# Side-chain substitutions in a minibinder against a Streptomyces YceI-like protein

The target was a lipid/polyisoprenoid-binding YceI-like domain-containing protein from Streptomyces: METNQDRTAAAPGLGRYAIDPGGSTVTFRTRHVFGLLPVSGSFAIRSGTVDITEPLDASSVSAEIDTASFSTGSRQRDAAVRSPRFLDADRHPLITFTADRLDGTNVLGTLTVCGIARPLSLSIAESTSSTGAFTAVATARVDRTAFGVTASPGMAGRRLDMTVRVRCTRP

The starting design was a 64-residue minibinder: MRIVYHLYNDEGDPPEPLTLDKDKDTITVDGKTFDKKNPSQELLDILEDVMEKYYGNPRIEYLN

Structure prediction before any mutation:
């Protein structure tokens, strides 16, 4: 098996990168109705930056996600989730994530949803670097009730398994 | 114990009842009763349709 010299397992090159919204995805899976009904969906990233430093563990991330981009493929469900009963996208148009440290493959940061900030660790599962760019896949489990999103207990899933795929390029 | 979740939407539809019977481990929805532990495809299809149409905060009623 041959490896491309531009594809490497090494950390991304030092410096600032922009998260490319069109080349990046935020997806989730949850289970509704007491765990019986699997549901998946997505959010869109509006913008973000990643600063890769030496040492790597002092690297930082800042990202903004459009709350109203929530999509599960059901018009009625998506409208309800955007409403004040759930995410209240008119009042809270952005979900934000910021981090200024890593611990191994964990990005230790803060997620803000509905104006409520909570610690969140992203576990990096994959990272691929090339000249001037890198991609990464990270996962986390988010408990919506930590952010005051408590409507429809038992019917709407409490915990969301998040998968974040980012493509980052030099500005 | 039985728990009735009265599901609603903001479209003016009448609420949809979904009943969980914890003693029998069954779910009643769309007028039909199903085994919760071994859910059939019919139940899953009904739940998908119901959850697509009804997504509000349910009114919960506890029955004996």
């Amino acid at each position: 098996m041959e490896t491309n010299q531009d594809r490497t397992a090494a950390a991304p090159g030092l410096g600032r990168y922009a998260i490319d919204p069109g080349g990046s995805t935020v997806t989730f899976r949850t289970r509704h109705v007491f765990g019986l009904l699997p549901v998946s969906g997505s959010f869109a990233i509006r913008s973000g930056t990643v600063d890769i430093t030496e040492p790597l563990d002092a690297s930082s991330v800042s990202a903004e996600i459009d709350t109203a981009s929530f999509s599960t493929g059901s018009r009625q469900r998506d409208a309800a989730v955007r409403s004040p009963r759930f995410l209240d996208a008119d009042r809270h148009p952005l979900i934000t994530f910021t981090a200024d440290r890593l611990d191994g493959t964990n990005v230790l940061g803060t997620l803000t949803v509905c104006g409520i900030a909570r610690p969140l660790s992203l576990s990096i599962a994959e990272s691929t670097s090339s000249t001037g760019a890198f991609t990464a896949v990270a996962t986390a489990r988010v408990d919506r009730t930590a952010f005051g999103v408590t409507a429809s207990p038992g019917m709407a899933g409490r915990r969301l398994d998040m998968t974040v795929r980012v493509r980052c390029t030099r500005p | 114990m039985r728990i009735v979740y009265h599901l609603y939407n903001d479209e003016g539809d009448p609420p949809e009842p979904l009943t969980l019977d914890k003693d029998k481990d069954t779910i009643t929805v769309d007028g039909k009763t199903f085994d919760k532990k071994n859910p059939s495809q019919e139940l899953l299809d009904i739940l998908e349709d119901v959850m697509e149409k009804y997504y509000g905060n349910p009114r919960i009623e506890y029955l004996n």

The site combined three stretches of the target: a largely hydrophobic segment from His32 to Leu37, a more polar, partly helical region from Ser74 to Phe86, and a loop around Ser152 and Met155. Binder residues Tyr5, Leu7, Leu18, Leu20, Pro39, Leu47 and Met51 covered the hydrophobic segment and target Met155, while binder residues 55 to 58 faced the polar region and the loop. Below, residues belong to the binder unless marked as the target's.

All structures and binding outcomes here were predictions, with no experimental measurements behind them. Each mutant was made from, and compared with, the best design so far, called the reference.

(1) Asn9Ser changed a loop residue that only grazed target Gln76. The prediction was essentially unchanged, and the starting design remained the reference. Serine found no lasting partner and Pro39 lost contact with target Leu36, suggesting that neither original contact counted for much.

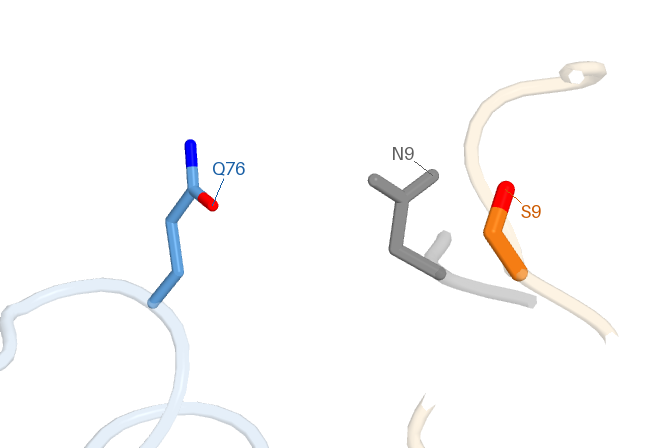
Asn9Ser near target Gln76, with the old side chain in gray, the new one in orange and the target in blue. These views use one predicted model apiece and draw its polar contacts as dashes; a bond that most other predictions lack is treated as absent in the text.

(2) Leu47Trp/Gly56Tyr replaced a helix leucine lying against target Val33 and Leu36, and a loop glycine whose backbone hydrogen-bonded to target Ser152. The pair came out behind in the prediction and was dropped. The binder could not be placed reliably, so no new contacts could be read. Tryptophan may have been too bulky for the leucine's space, but neither substitution was tested alone.

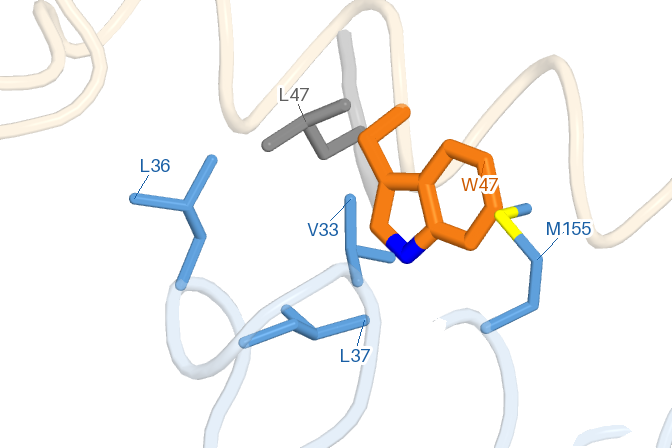
Leu47Trp with target Val33, Leu36, Leu37 and Met155.

(3) Asn9Tyr put a large ring where asparagine had brushed target Gln76. It was predicted to be harmless but offered no gain, and was not kept. Tyrosine made no stable contact, and the binder shifted. Leu18, Met51 and Tyr54 reached target Phe34, His32 and Ser152, respectively, while Tyr5 left target Met155 and Pro39 left target Leu36. These changes may have cancelled out.

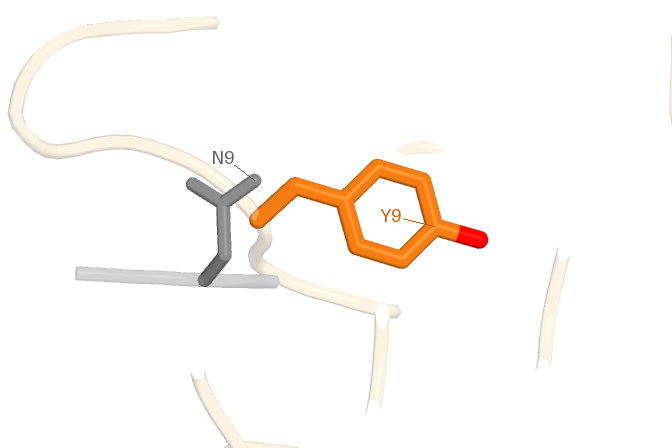
Asn9Tyr, with the old binder laid onto the new pose.

(4) Asn57Asp gave a negative charge to a residue that touched target Arg85 and Ala151 and hydrogen-bonded to the backbone of target Ser152. The mutant came out level in the prediction and was set aside. Aspartate kept only the contact with target Ala151 and formed no salt bridge, so the other interactions appeared dispensable.

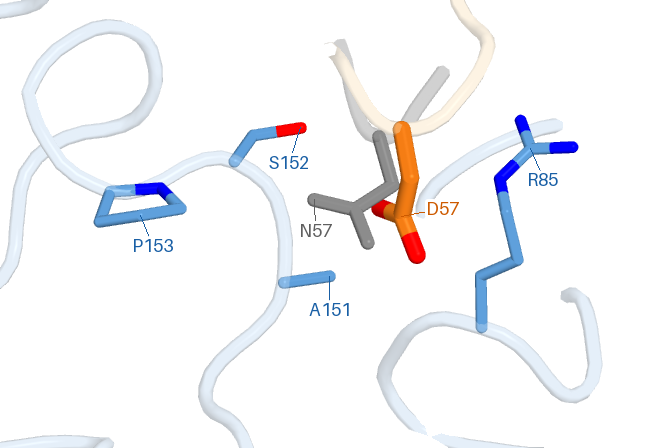
Asn57Asp with target Arg85, Ala151, Ser152 and Pro153.

(5) Pro58Glu replaced a strand proline resting against target Ser152. This mutant came out ahead in the prediction and became the reference. Glutamate kept that contact, hydrogen-bonded to the serine's side chain and backbone, and formed a salt bridge with target Arg85. Elsewhere, Glu52 gained a hydrogen bond to target Ser74, and Tyr55 met target Val81 and Phe86. The benefit probably came from a flexible, charged side chain engaging polar groups that proline could not.

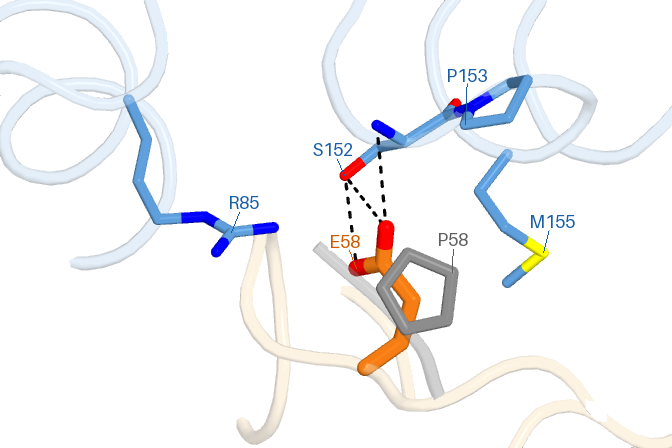
Pro58Glu with target Arg85, Ser152, Pro153 and Met155.

(6) Lys36Phe altered a loop residue lying across target Phe34 and Leu36. It made little difference to the prediction, and lysine stayed. Phenylalanine touched the same two residues, while Tyr55 lost target Val81. The hydrocarbon part of lysine may already have covered this patch adequately.

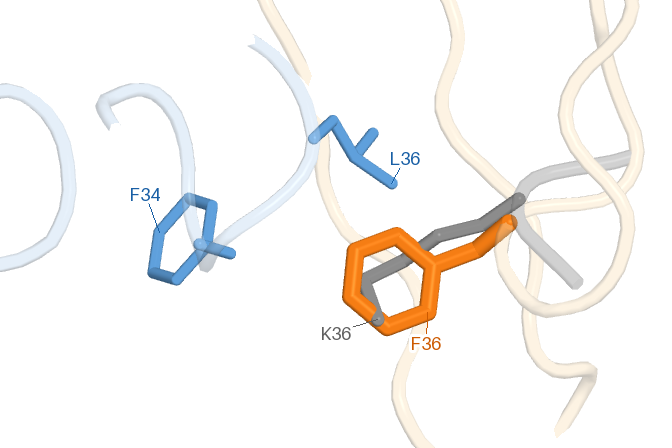
Lys36Phe with target Phe34 and Leu36.

(7) Glu48Gln removed the charge from a helix residue at the fringe of target Leu37. The substitution was predicted to be neutral and was not carried forward. Glutamine was just as peripheral, which likely explained why the charge mattered little.

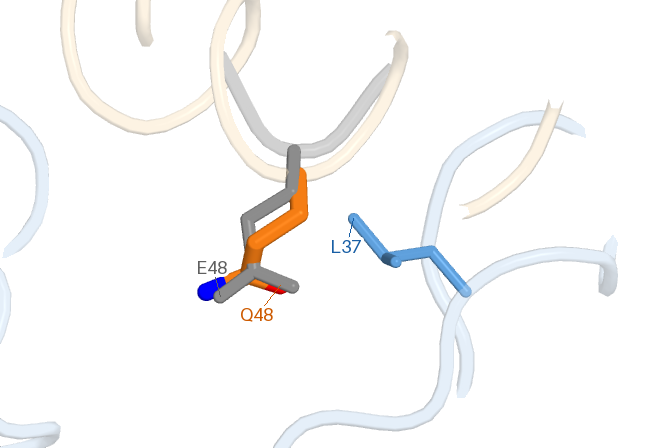
Glu48Gln beside target Leu37.

(8) Gly56Phe added a ring to a loop residue whose only interaction in the reference was a backbone hydrogen bond to target Arg85. It was predicted to be helpful and joined Pro58Glu in the reference. Phenylalanine nestled among target His32, Arg77, Val81, Phe86, Ser152, Met155 and Ala156, while its backbone bonded to target Arg85 and Ser152. Tyr55 moved from target His32 to target Gln76, Ile27 reached target Leu36 and Glu58 reached target Met155, although Tyr5 lost a hydrogen bond to target Pro153. The ring apparently filled a pocket that glycine had left open, where all three stretches of the site met.

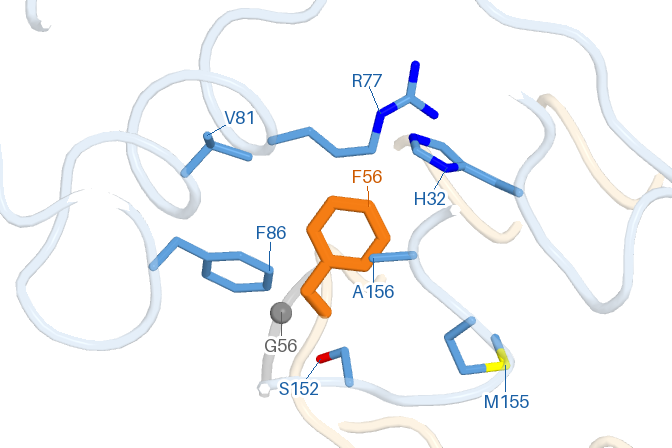
Gly56Phe with target His32, Arg77, Val81, Phe86, Ser152, Met155 and Ala156.

(9) Lys22Pro changed a loop residue with no persistent target contact. The prediction hardly moved, and the reference stood. Proline also stayed clear of the target, and Glu58 lost its contact with target Met155 at no evident cost.

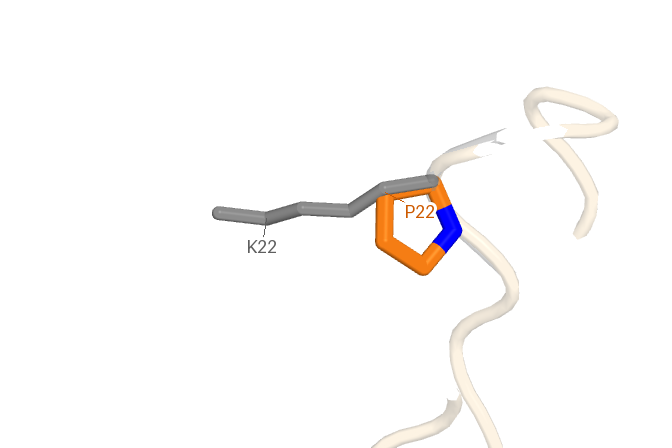
Lys22Pro in the binder.

(10) Glu52Ala shortened the helix residue that hydrogen-bonded to target Ser74. Predicted to be harmful, it was discarded. Alanine scarcely reached the serine, and Glu58 again left target Met155. Because that second loss had been tolerated with Lys22Pro, the missing hydrogen bond was the likelier cause.

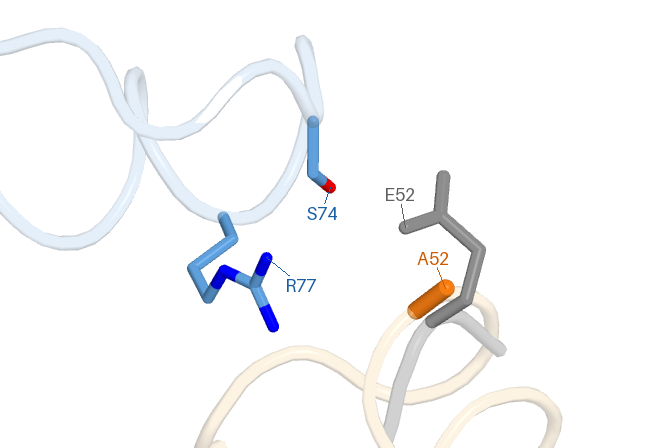
Glu52Ala with target Ser74 and Arg77.

(11) Glu52Leu/Phe56Glu replaced both the partner of target Ser74 and the ring in the pocket. The mutant came out far behind in the prediction and was rejected. Leucine only skimmed target Ser74, Gln76 and Arg77, and Glu56 kept just the backbone bond to target Arg85. Gains elsewhere, including Leu18 against target Met155, did not compensate. The lost hydrogen bond and the emptied pocket probably both contributed, though their shares could not be separated.

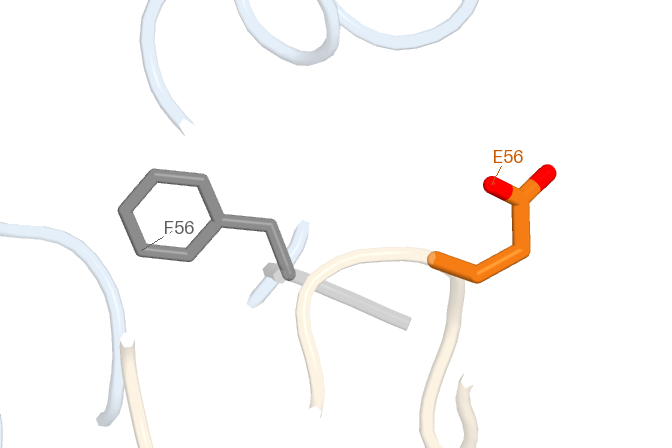
Phe56Glu in the Glu52Leu/Phe56Glu mutant, with the old binder laid onto the new pose.

(12) Tyr5Val/Phe56Glu changed a strand tyrosine that lay against target Phe34 and Met155, together with the pocket phenylalanine. This pair fell behind the reference in the prediction and was not kept. Valine retained both of the tyrosine's partners, but Glu56 again held only its backbone bond to target Arg85. Among other shifts, Pro39 and Met51 lost target Leu36 and Leu37, respectively. A carboxylate plausibly suited the largely nonpolar pocket poorly, although Phe56Glu was never tested alone.

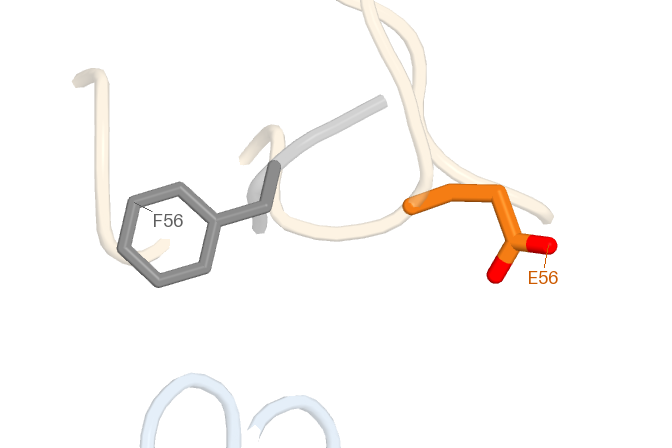
Phe56Glu in the Tyr5Val/Phe56Glu mutant, with the old binder laid onto the new pose.

(13) Tyr5Met changed only the tyrosine against target Phe34 and Met155. It was predicted to be very harmful, and tyrosine stayed. Methionine touched the same residues, while Phe56 lost its backbone bond to target Ser152. A rigid ring may have held the interface in better register, but the contacts did not explain why this mutant fared worse than the one carrying both valine here and Phe56Glu.

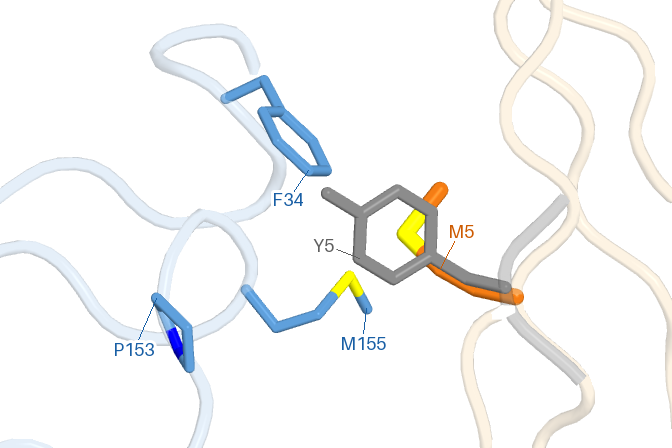
Tyr5Met with target Phe34, Pro153 and Met155.

(14) Asn64Asp altered the C-terminal residue, which had no regular partner on the target. The mutant tied with the reference in the prediction and was not adopted. Aspartate had no partner either, so its charge presumably lay too far away to matter.

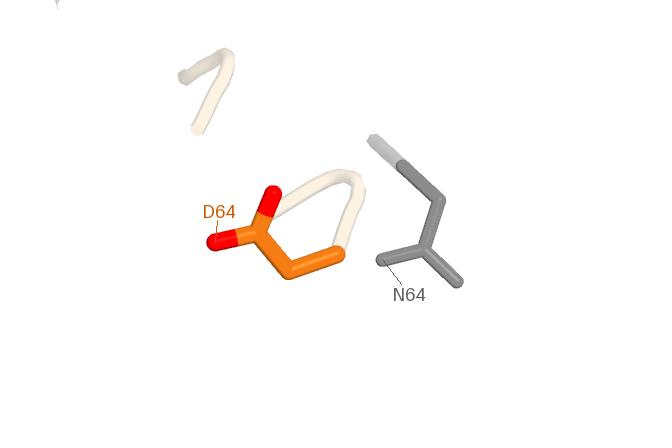
Asn64Asp in the binder.

(15) Leu20Tyr/Asp25Gly changed two strand residues, a leucine touching target Phe34 and an aspartate outside the interface. The pair came out ahead in the prediction and became the reference. Tyr20 stayed against target Phe34, and Gly25 made no lasting contact. Ile27 gained target Phe34, Leu44 gained target Leu36, and Tyr5 recovered its hydrogen bond to the backbone of target Pro153, while Leu7 and Glu58 left target Met155. Contact between aromatic rings, or backbone freedom from glycine, may have settled the binder onto the hydrophobic segment; neither substitution could be credited alone.

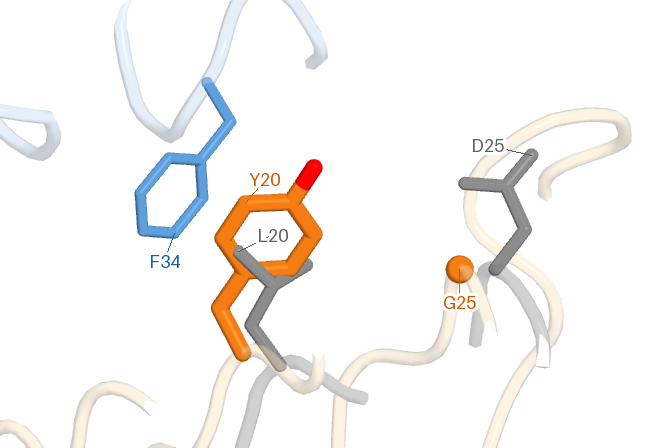
Leu20Tyr/Asp25Gly with target Phe34.

(16) Glu58Gln neutralized the residue that formed a salt bridge with target Arg85 and a hydrogen bond with target Ser152. The substitution was predicted to be harmful, so glutamate stayed. Glutamine lost both bonds, although it touched target Ser152 and Met155 and bonded to the backbone of target Pro153, which Tyr5 no longer did. Asn57 picked up a hydrogen bond to target Arg85. Since glutamine and glutamate are nearly the same size, the result pointed to the charge as important.

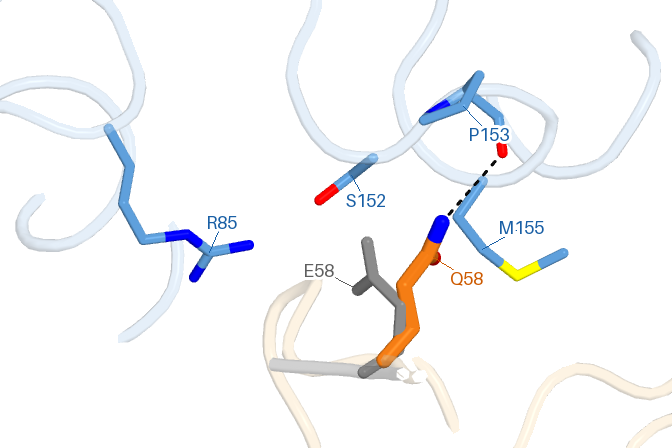
Glu58Gln with target Arg85, Ser152, Pro153 and Met155.

The best design overall was mutant 15, which carried Leu20Tyr/Asp25Gly/Gly56Phe/Pro58Glu. It came out far ahead of the starting design in the prediction, with a confidently modelled interface.

Its sequence was: MRIVYHLYNDEGDPPEPLTYDKDKGTITVDGKTFDKKNPSQELLDILEDVMEKYYFNERIEYLN

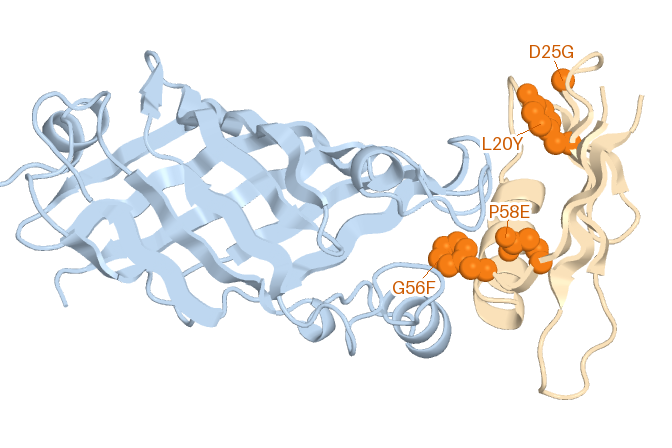
The final complex, with the target in pale blue, the binder in pale orange and the side chains that differ from the start as orange spheres.

For this target, the predictions favored a hydrophobic anchor flanked by specific polar bonds. Phenylalanine at binder position 56 filled the pocket lined by target His32, Val81, Phe86 and Met155. Glutamate at 58 paired with target Arg85 and Ser152, and glutamate at 52 reached target Ser74. Against target Phe34, the predictions favored tyrosine at 5 and, together with glycine at 25, tyrosine at 20. The nonpolar Ile27, Leu44, Leu47 and Met51 added cover over the hydrophobic segment, though their individual contributions were not isolated.

The predictions argued against removing the charge at 58, shortening 52 to alanine and, especially, placing methionine at 5. They also disfavored both pairs that put glutamate at 56, and the bulky Leu47Trp/Gly56Tyr combination. The substitutions tried at 9, 22, 36, 48, 57 and 64 made little predicted difference.